The target was a cupin from Devosiaceae, or possibly one domain of that protein, and the binder was a nanobody of 126 residues.

Target sequence: MQVNVFISPPEHNGSPTQVLVLPAGPEASIPKHLQHIDWRYFATTVAGDSVIGADKGEVEVALASQGYLVT

Starting nanobody: QVQLVESGGGLVQAGDSLRLSCAASGRTISDYTMGWFRQALGKEREFVAVIFPGDDFTYYTDSVKGRFTISRDNAKNTVYLQMNSLKPEDTAVYYCARNRVPNSYGQADRDDGYYWGQGTQVTVSS

The predicted pose of the binder on its target:
């Protein structure tokens, strides 16, 4: 399963970086409630890629159930 | 377009440090996301570190956090990977990469998204 991966810098010192995973494809878009975040495109890759920080099963379940994953 | 040449790899002992360099030619790197990836024998290539343009925000895979530091020198058109406290599991071919598009929202493509160098071997013996 191919995915688009985005990474955001922390909003302030001490807050964690966030990783956003979307299904690969032109119709997938960042959810409205997340559009205020400074998402930086990292790569199009596979759901099991170590950059994501969640395992393949977690990614696939989240994309199937809600269309995105934030870790 | 861009040519990336890695150097600085070699055979070292566990606990040693190495600094990898990646010289880019053909195109400047200042506006592009740059990264390091690695591929161990019999494994798929994996992400190691990335540095974003502008503010030089960095992100690392968990297994190297605190030990590896990515940096860039735009004047020299060069990216570095400082690797400290090396472990046998760090043994791999290390690839420098430039993202194919400027770091911009919504421009993701199905293709790998990176231009790759030739790789430099790092071997860490125990």
């Amino acid at each position: 399963m191919q995915v688009n991966v985005f990474i955001s810098p922390p909003e302030h010192n001490g807050s964690p970086t966030q990783v956003l995973v979307l299904p690969a494809g032109p119709e997938a878009s960042i959810p409205k409630h997340l559009q205020h975040i400074d998402w930086r495109y990292f790569a199009t890759t596979v759901a099991g890629d170590s950059v994501i920080g969640a395992d393949k099963g977690e990614v696939e379940v989240a994309l199937a159930s809600q269309g995105y994953l934030v870790t | 377009q861009v040519q990336l040449v890695e150097s600085g790899g070699g055979l070292v002992q566990a606990g040693d440090s190495l600094r990898l360099s990646c010289a880019a030619s053909g195109r400047t790197i200042s506006d592009y996301t740059m990264g390091w990836f690695r591929q161990a024998l019999g494994k798929e290539r994996e992400f190691v570190a990335v540095i974003f343009p502008g503010d030089d925000f960095t992100y690392y895979t968990d297994s190297v956090k605190g030990r590896f530091t990515i940096s860039r020198d735009n004047a020299k058109n060069t990216v570095y990977l400082q690797m400290n406290s090396l472990k046998p599991e760090d043994t791999a071919v290390y690839y420098c990469a430039r993202n194919r598009v400027p770091n911009s929202y919504g421009q993701a493509d199905r293709d790998d998204g990176y231009y790759w160098g030739q790789g430099t071997q790092v071997t860490v013996s125990s």

The site centred on the target's strand from R40 to T45. It also took in neighbouring strand residues such as I7, the loop residues P9, P10 and T17, and V51 on a short helix. The nanobody met this surface with CDR2, CDR3 and the framework residues F37 and F47. Residues are numbered sequentially along each chain, not by an antibody scheme.

All structures and effects on binding described here were computed, not measured in a laboratory. Each design was made from the best one so far, called the baseline, and compared with it.

The first design carried D109E in CDR3, where the aspartate only grazed the target's T44. With this edit, the target was predicted to be held about equally tightly, and the baseline stayed. The glutamate found no lasting partner, so its extra reach apparently had nothing to offer here.

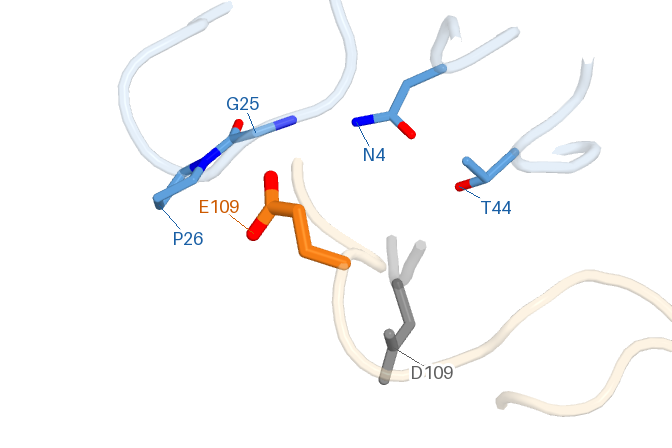
The D109E edit near target N4, G25, P26 and T44, with the old side chain in gray, the new one in orange and target residues in blue. Dashes in these pictures mark polar contacts in a single prediction; the text goes by what most predictions agree on, which may be fewer bonds.

D109V replaced the same aspartate, at the fringe of target T44, with a small hydrophobic side chain. The modelled result was essentially no change in binding, and the edit was not kept. Valine made no stable contact, and the binder's N99 stopped packing against target Y41. Position 109 seemed to care little about charge.

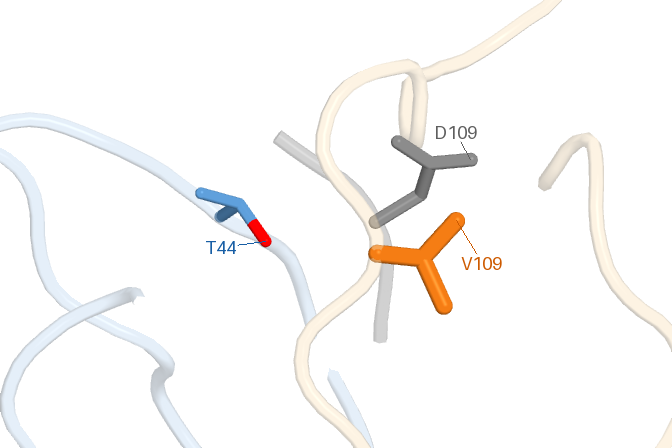
The D109V edit beside target T44.

Y59E changed a CDR2 tyrosine that lay against target I7, T17 and V51 and hydrogen-bonded to the V51 backbone. After this edit, the binder was expected to hold on more loosely than the baseline, which was retained. The model could not place the binder with confidence. Probably a charged side chain was a poor substitute for a broad ring on this largely nonpolar patch.

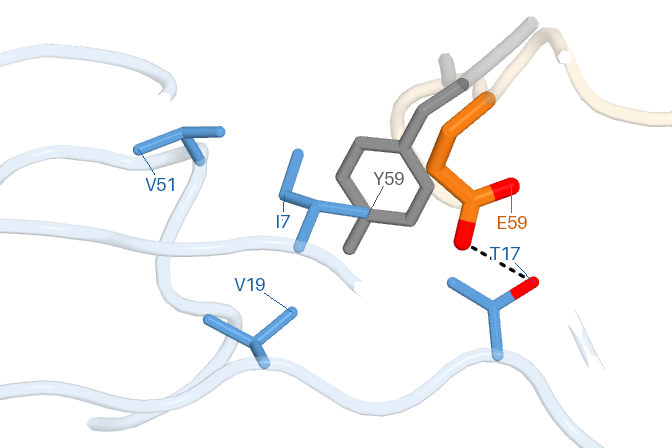
The Y59E edit with target I7, T17, V19 and V51.

F57L, also in CDR2, altered the phenylalanine that covered the target's I7, S8, P9 and P10. The prediction was a weaker hold on the target, so the edit was dropped. No reliable binding arrangement emerged. Leucine is hydrophobic too, which suggested that the size or flat face of the ring mattered, as it often does against prolines.

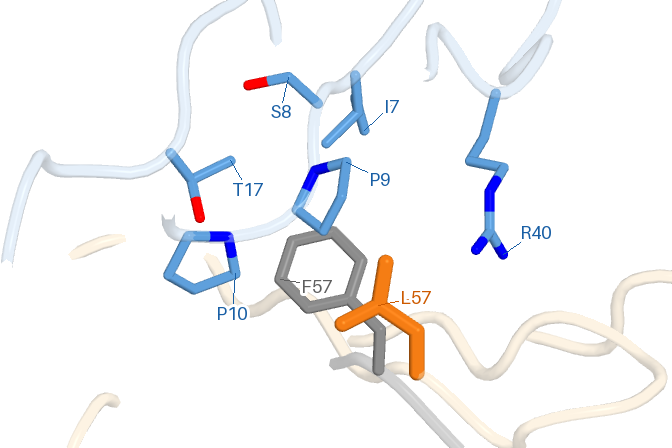
The F57L edit with target I7 to P10, T17 and R40.

F57W put a larger ring in place of that phenylalanine on target I7 to P10. The computed binding was about the same, and the baseline stood. Tryptophan kept those contacts and reached target R40, but binder F37 lost its packing on target F42, and binder Y59 its packing on V51. An aromatic ring appeared to suit the position, with any gain from extra bulk perhaps cancelled elsewhere.

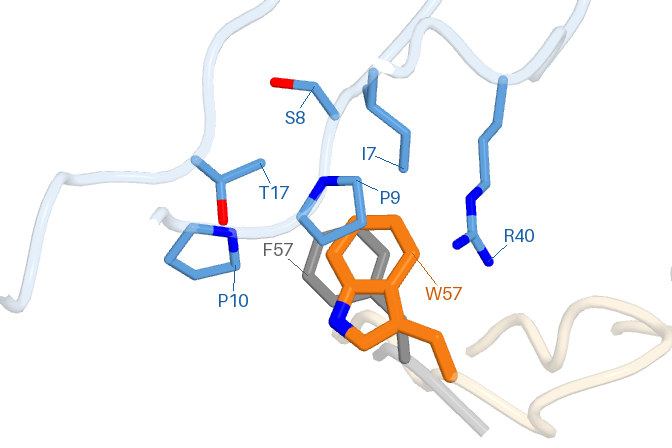
The F57W edit with target I7 to P10, T17 and R40.

N103D introduced a negative charge at a CDR3 asparagine that had no persistent contact with the target. After the edit, the binder was predicted to hold on about as tightly as the baseline, and it was not carried forward. The aspartate had no regular partner either, and was presumably too far from the target to matter.

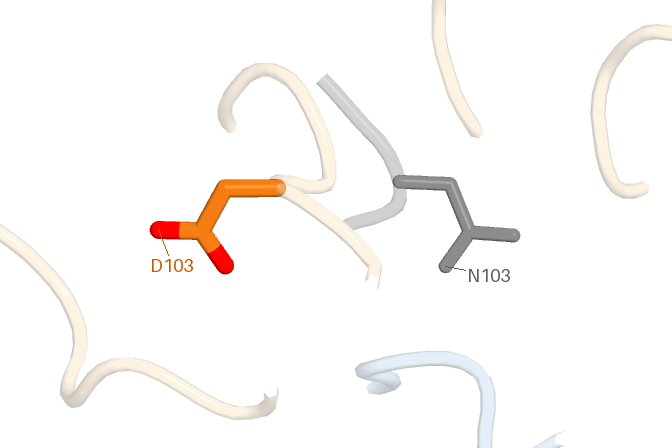
The N103D edit, with the old binder laid onto the new pose and no target residue close enough to be drawn.

F52Y added a hydroxyl to the CDR2 ring that rested on target I7 and R40. The target was expected to be held about equally well, leaving the baseline in place. Tyrosine stayed on R40 and hydrogen-bonded to the backbone of target Y41, but it left I7, and binder N99 no longer packed against Y41. The new bond may simply have paid for the lost packing.

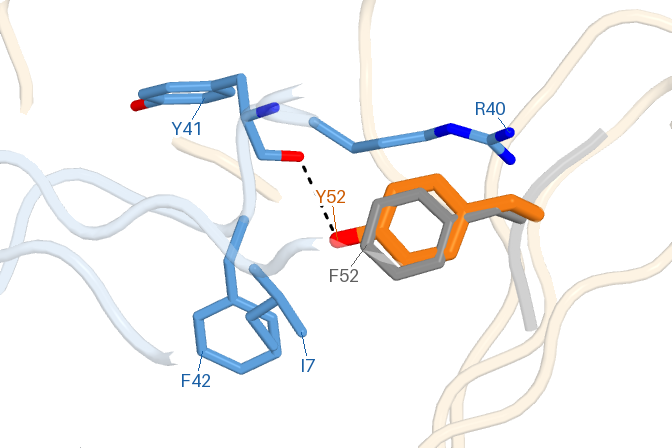
The F52Y edit with target I7, R40, Y41 and F42.

The next design combined Q107P, D109N and G113S in CDR3. Of the old residues, D109 brushed target T44, while Q107 and G113 had no consistent contact. The predicted result was an improvement in binding, and this design became the baseline.

P107 now lay against target N4, and S113 hydrogen-bonded to target Y41 and packed on A43. N109 had no stable partner. Proline restricts a backbone and serine is less flexible than glycine, so the loop may have been steadied as well as given new contacts. This design alone could not divide the credit among its edits.

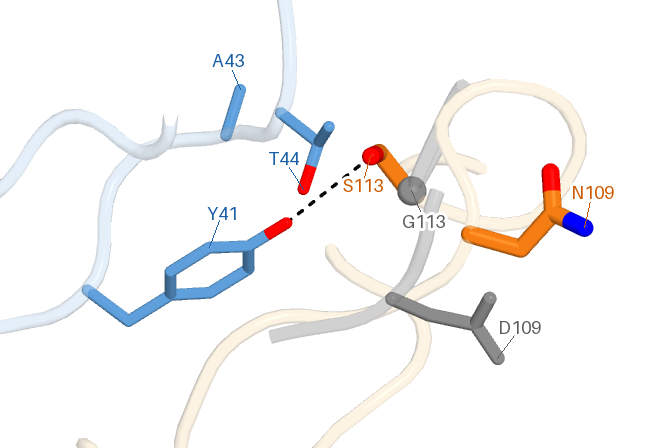
The D109N and G113S edits with target Y41, A43 and T44.

S104F placed a large ring in CDR3 where serine had lightly touched target W39, R40 and Y41. The binder's modelled grip was about that of the baseline, so serine stayed. Phenylalanine only skimmed target F6 and Y41, while binder A108 lost its packing on Y41 and its backbone hydrogen bonds to Y41 and T44. The ring apparently found no pocket to fill.

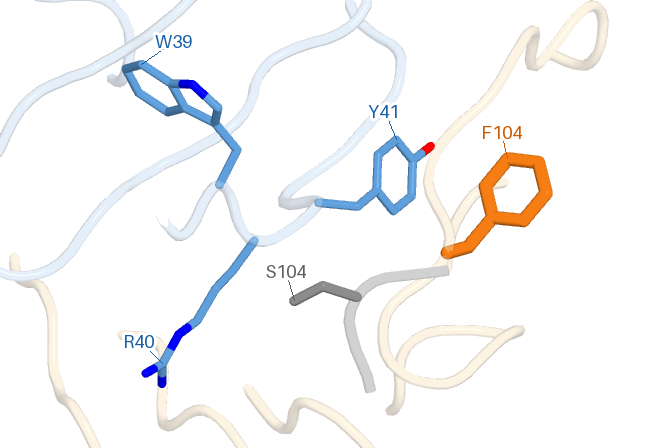
The S104F edit with target W39, R40 and Y41.

N99Q lengthened a CDR3 side chain that packed against target Y41 and hydrogen-bonded to the backbone of F42. With it, the target was predicted to be held more tightly, and the edit joined the baseline. Glutamine kept the packing and bonded to the backbone of both Y41 and F42, although binder A108 again lost its contacts with Y41 and T44. The extra methylene probably let the amide, which can both donate and accept hydrogen bonds, fit the strand's exposed backbone better.

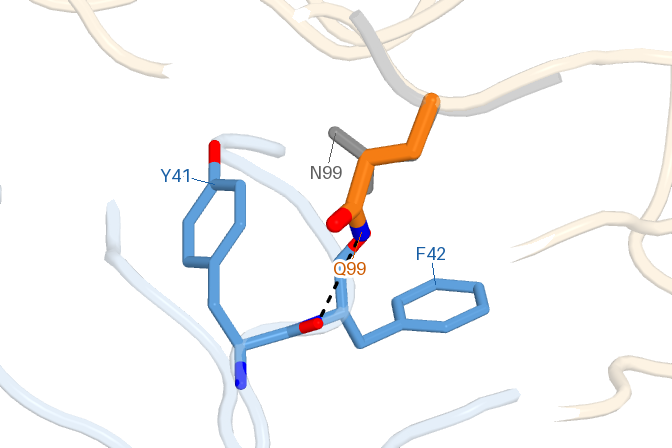
The N99Q edit with target Y41 and F42.

Y114F removed the hydroxyl from a CDR3 tyrosine that hydrogen-bonded to the backbone of target F42. The computed result was a loss of binding, and tyrosine was kept. Phenylalanine packed against target F42 and A43 but could not make the bond, and binder F57 lost a contact with target T17. Nonpolar contact seemed unable to replace a hydrogen bond to this strand.

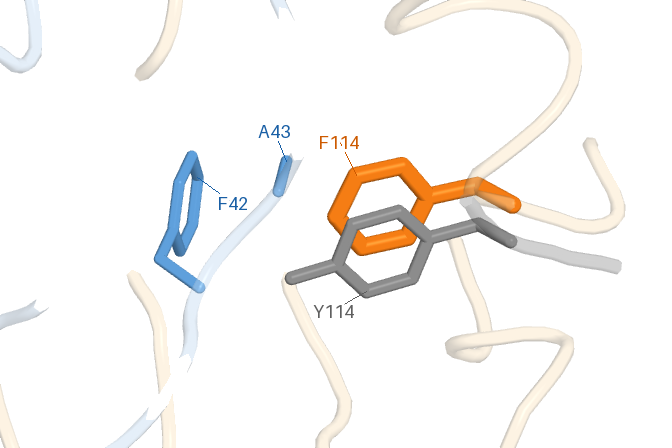
The Y114F edit with target F42 and A43.

F52Y was then tried on the current baseline, where the phenylalanine still rested on target I7 and R40. After the edit, the binder was predicted to hold on far more loosely, and the baseline was unchanged. There was no dependable pose, so contacts could not explain the difference from the earlier neutral result. One possibility was crowding, since Q99 now bonded to the target Y41 backbone that the tyrosine had used before. An edit tolerated in one sequence need not be tolerated in another.

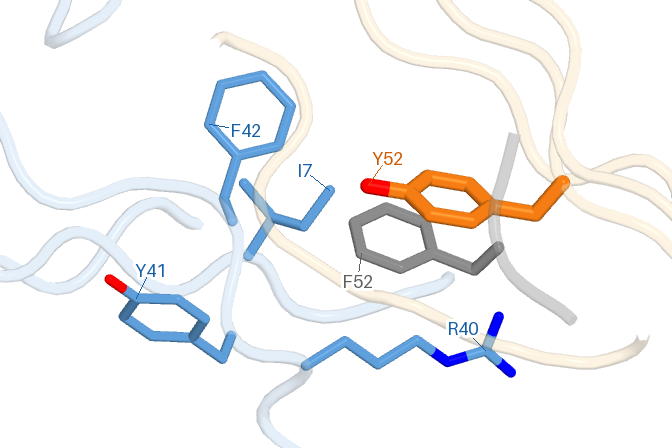
The F52Y edit with target I7, R40, Y41 and F42.

R110L changed a CDR3 arginine that formed a salt bridge with target D49, lay against T45 and made a backbone-to-backbone hydrogen bond with T44. The target was expected to be held more tightly, and this became the new baseline.

Leucine kept only the backbone bond. Binder P107 gained packing on target Y41, while binder S113 lost its hydrogen bond to Y41 and binder F57 its contact with T17. These changes did not clearly explain the gain. Exposed salt bridges often contribute little, because water competes for both charges, and leucine may have let the loop settle better.

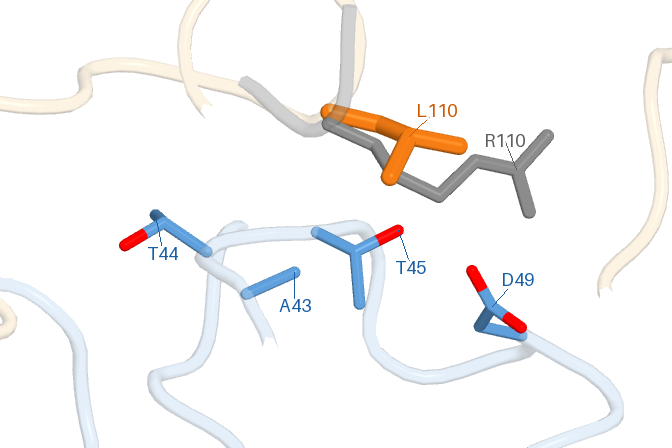
The R110L edit with target A43, T44, T45 and D49.

D55Q, F57D and A108T came together. In CDR2, D55 formed a salt bridge with target R40 and F57 covered I7 to P10, while A108 in CDR3 just reached target Q2 and T44. The predicted result was a large loss of binding, and none of the edits was kept.

Q55 had no lasting contact, D57 packed only against P9, and T108 remained marginal. Binder F52 also picked up P9. Losing the ring at 57 was a plausible cause, given F57L, but its effect could not be separated from those of the other edits.

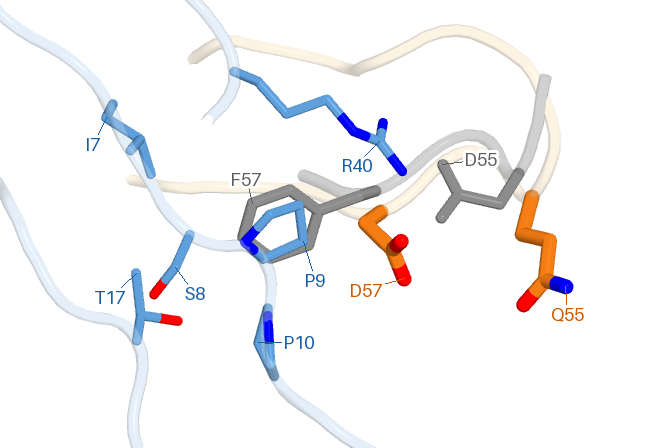
The F57D and D55Q edits with target I7 to P10, T17 and R40.

F52W, F57I and Y59I recast the aromatic residues of CDR2. F52 lay on target I7 and R40, F57 on I7 to P10, and Y59 on I7, T17, V19 and V51. Afterwards, the modelled hold was far looser than that of the baseline, which remained.

W52 kept only R40, I57 kept only P9, and I59 touched I7 and P9. Binder Y105 gained target P26, while binder P107 left target Y41. The isoleucines probably could not span the surface that the rings had covered, though no single edit could be blamed.

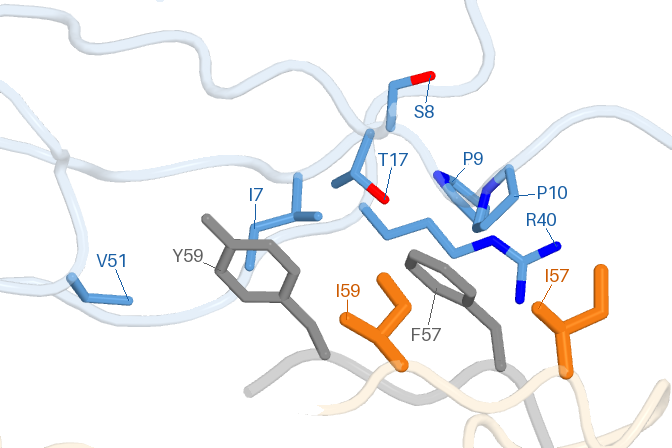
The F57I and Y59I edits with target I7 to P10, T17, R40 and V51.

Q99Y, N103D and L110N were combined in CDR3. Q99 bonded to the backbone of target Y41 and F42, N103 grazed Y41, and L110 paired its backbone with that of T44. The target was predicted to be held much more weakly, and the design was set aside.

Y99 packed against Y41 and F42 but bonded only to F42. D103 had no stable contact, and N110 merely brushed target Q2 and T44. The whole binder shifted: its F47, F52 and Y59 gained target A43, Y41 and F42 respectively, while its F37, F57 and Y59 lost F42, S8 and T17. N103D alone had been neutral earlier, so suspicion fell on the other edits and the lost backbone bonds.

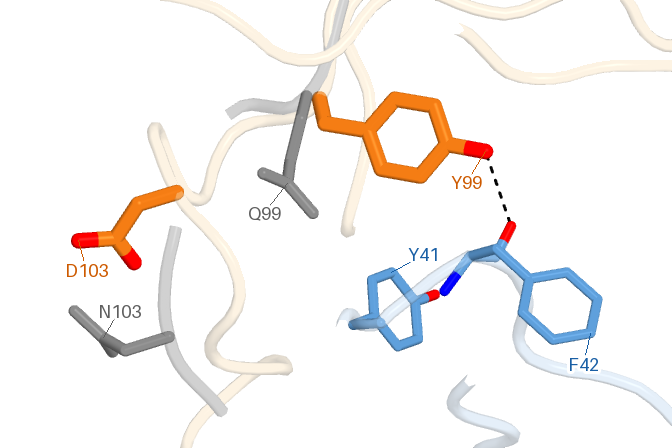
The Q99Y and N103D edits with target Y41 and F42, the old binder laid onto the new pose.

F52Y, P53E and D55Y altered the part of CDR2 facing target R40. F52 packed against R40 and I7, P53 lightly touched R40, and D55 supplied the salt bridge. The expected result was a steep loss of binding, so the baseline held. The model gave no trustworthy pose. F52Y had already done this alone in a similar sequence, leaving the effects of the other edits unknown.

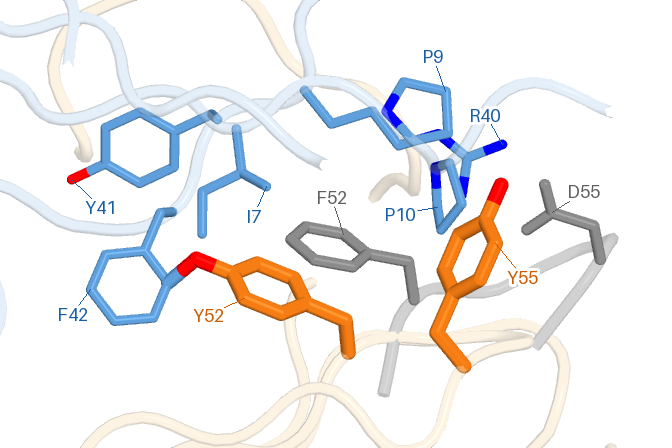
The F52Y and D55Y edits with target I7, P9, P10 and R40 to F42.

S113G restored the original glycine in CDR3, removing a serine that packed on target A43 and by now hydrogen-bonded to the backbone of T44. After this edit, the binder was predicted to hold on far more loosely, and serine was retained. Glycine made no lasting contact, binder Q99 lost its bond to the backbone of target Y41, and binder P107 its packing on Y41. This isolated one of the earlier combined edits, and suggested that serine both gripped the strand and supported the rest of the loop.

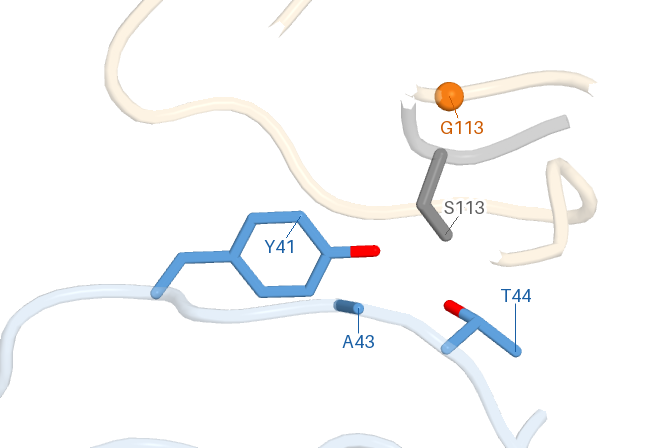
The S113G edit with target Y41, A43 and T44.

The best design overall was the one that added R110L, and it carried N99Q, Q107P, D109N, R110L and G113S, all in CDR3. It was predicted to bind far better than the starting nanobody, with a confidently modelled interface.

Final nanobody: QVQLVESGGGLVQAGDSLRLSCAASGRTISDYTMGWFRQALGKEREFVAVIFPGDDFTYYTDSVKGRFTISRDNAKNTVYLQMNSLKPEDTAVYYCARQRVPNSYGPANLDDSYYWGQGTQVTVSS

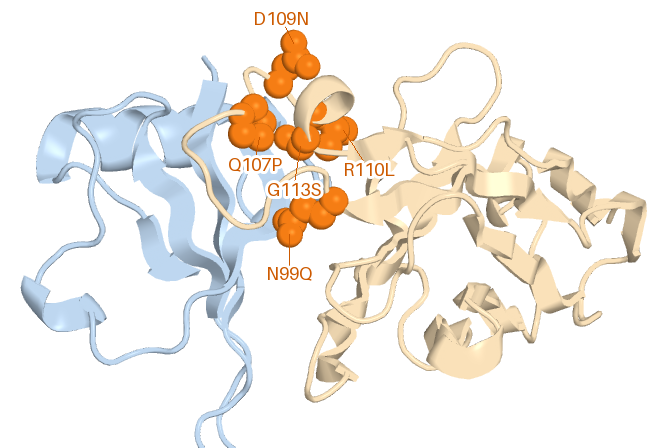
The whole final complex, with the target in pale blue, the binder in pale orange and the side chains that differ from the start as orange spheres.

For this target, the predictions favored a binder that paired broad aromatic packing with hydrogen bonds to the strand from Y41 to T44. In CDR2, that meant phenylalanine at 52 against target I7 and R40, an aromatic ring at 57 over I7 to P10, and tyrosine at 59 across I7, T17, V19 and V51. Binder F37, F47 and V50 surrounded target F42, and binder D55 paired with R40, though none of these was tested alone.

In CDR3, the predictions favored glutamine at 99, serine at 113 and tyrosine at 114, each bonding to the target's backbone. They preferred leucine to arginine at 110, with the backbone bond to target T44 intact. Proline at 107 lay against target Y41, but its separate contribution was unknown, and the single edits at 103, 104 and 109 made little difference. The changes to avoid, by these predictions, were replacing the rings at 57 and 59 with aliphatic or acidic side chains, putting tyrosine at 52 alongside the revised CDR3, and removing the hydroxyl-bearing side chain at 113 or the hydroxyl at 114.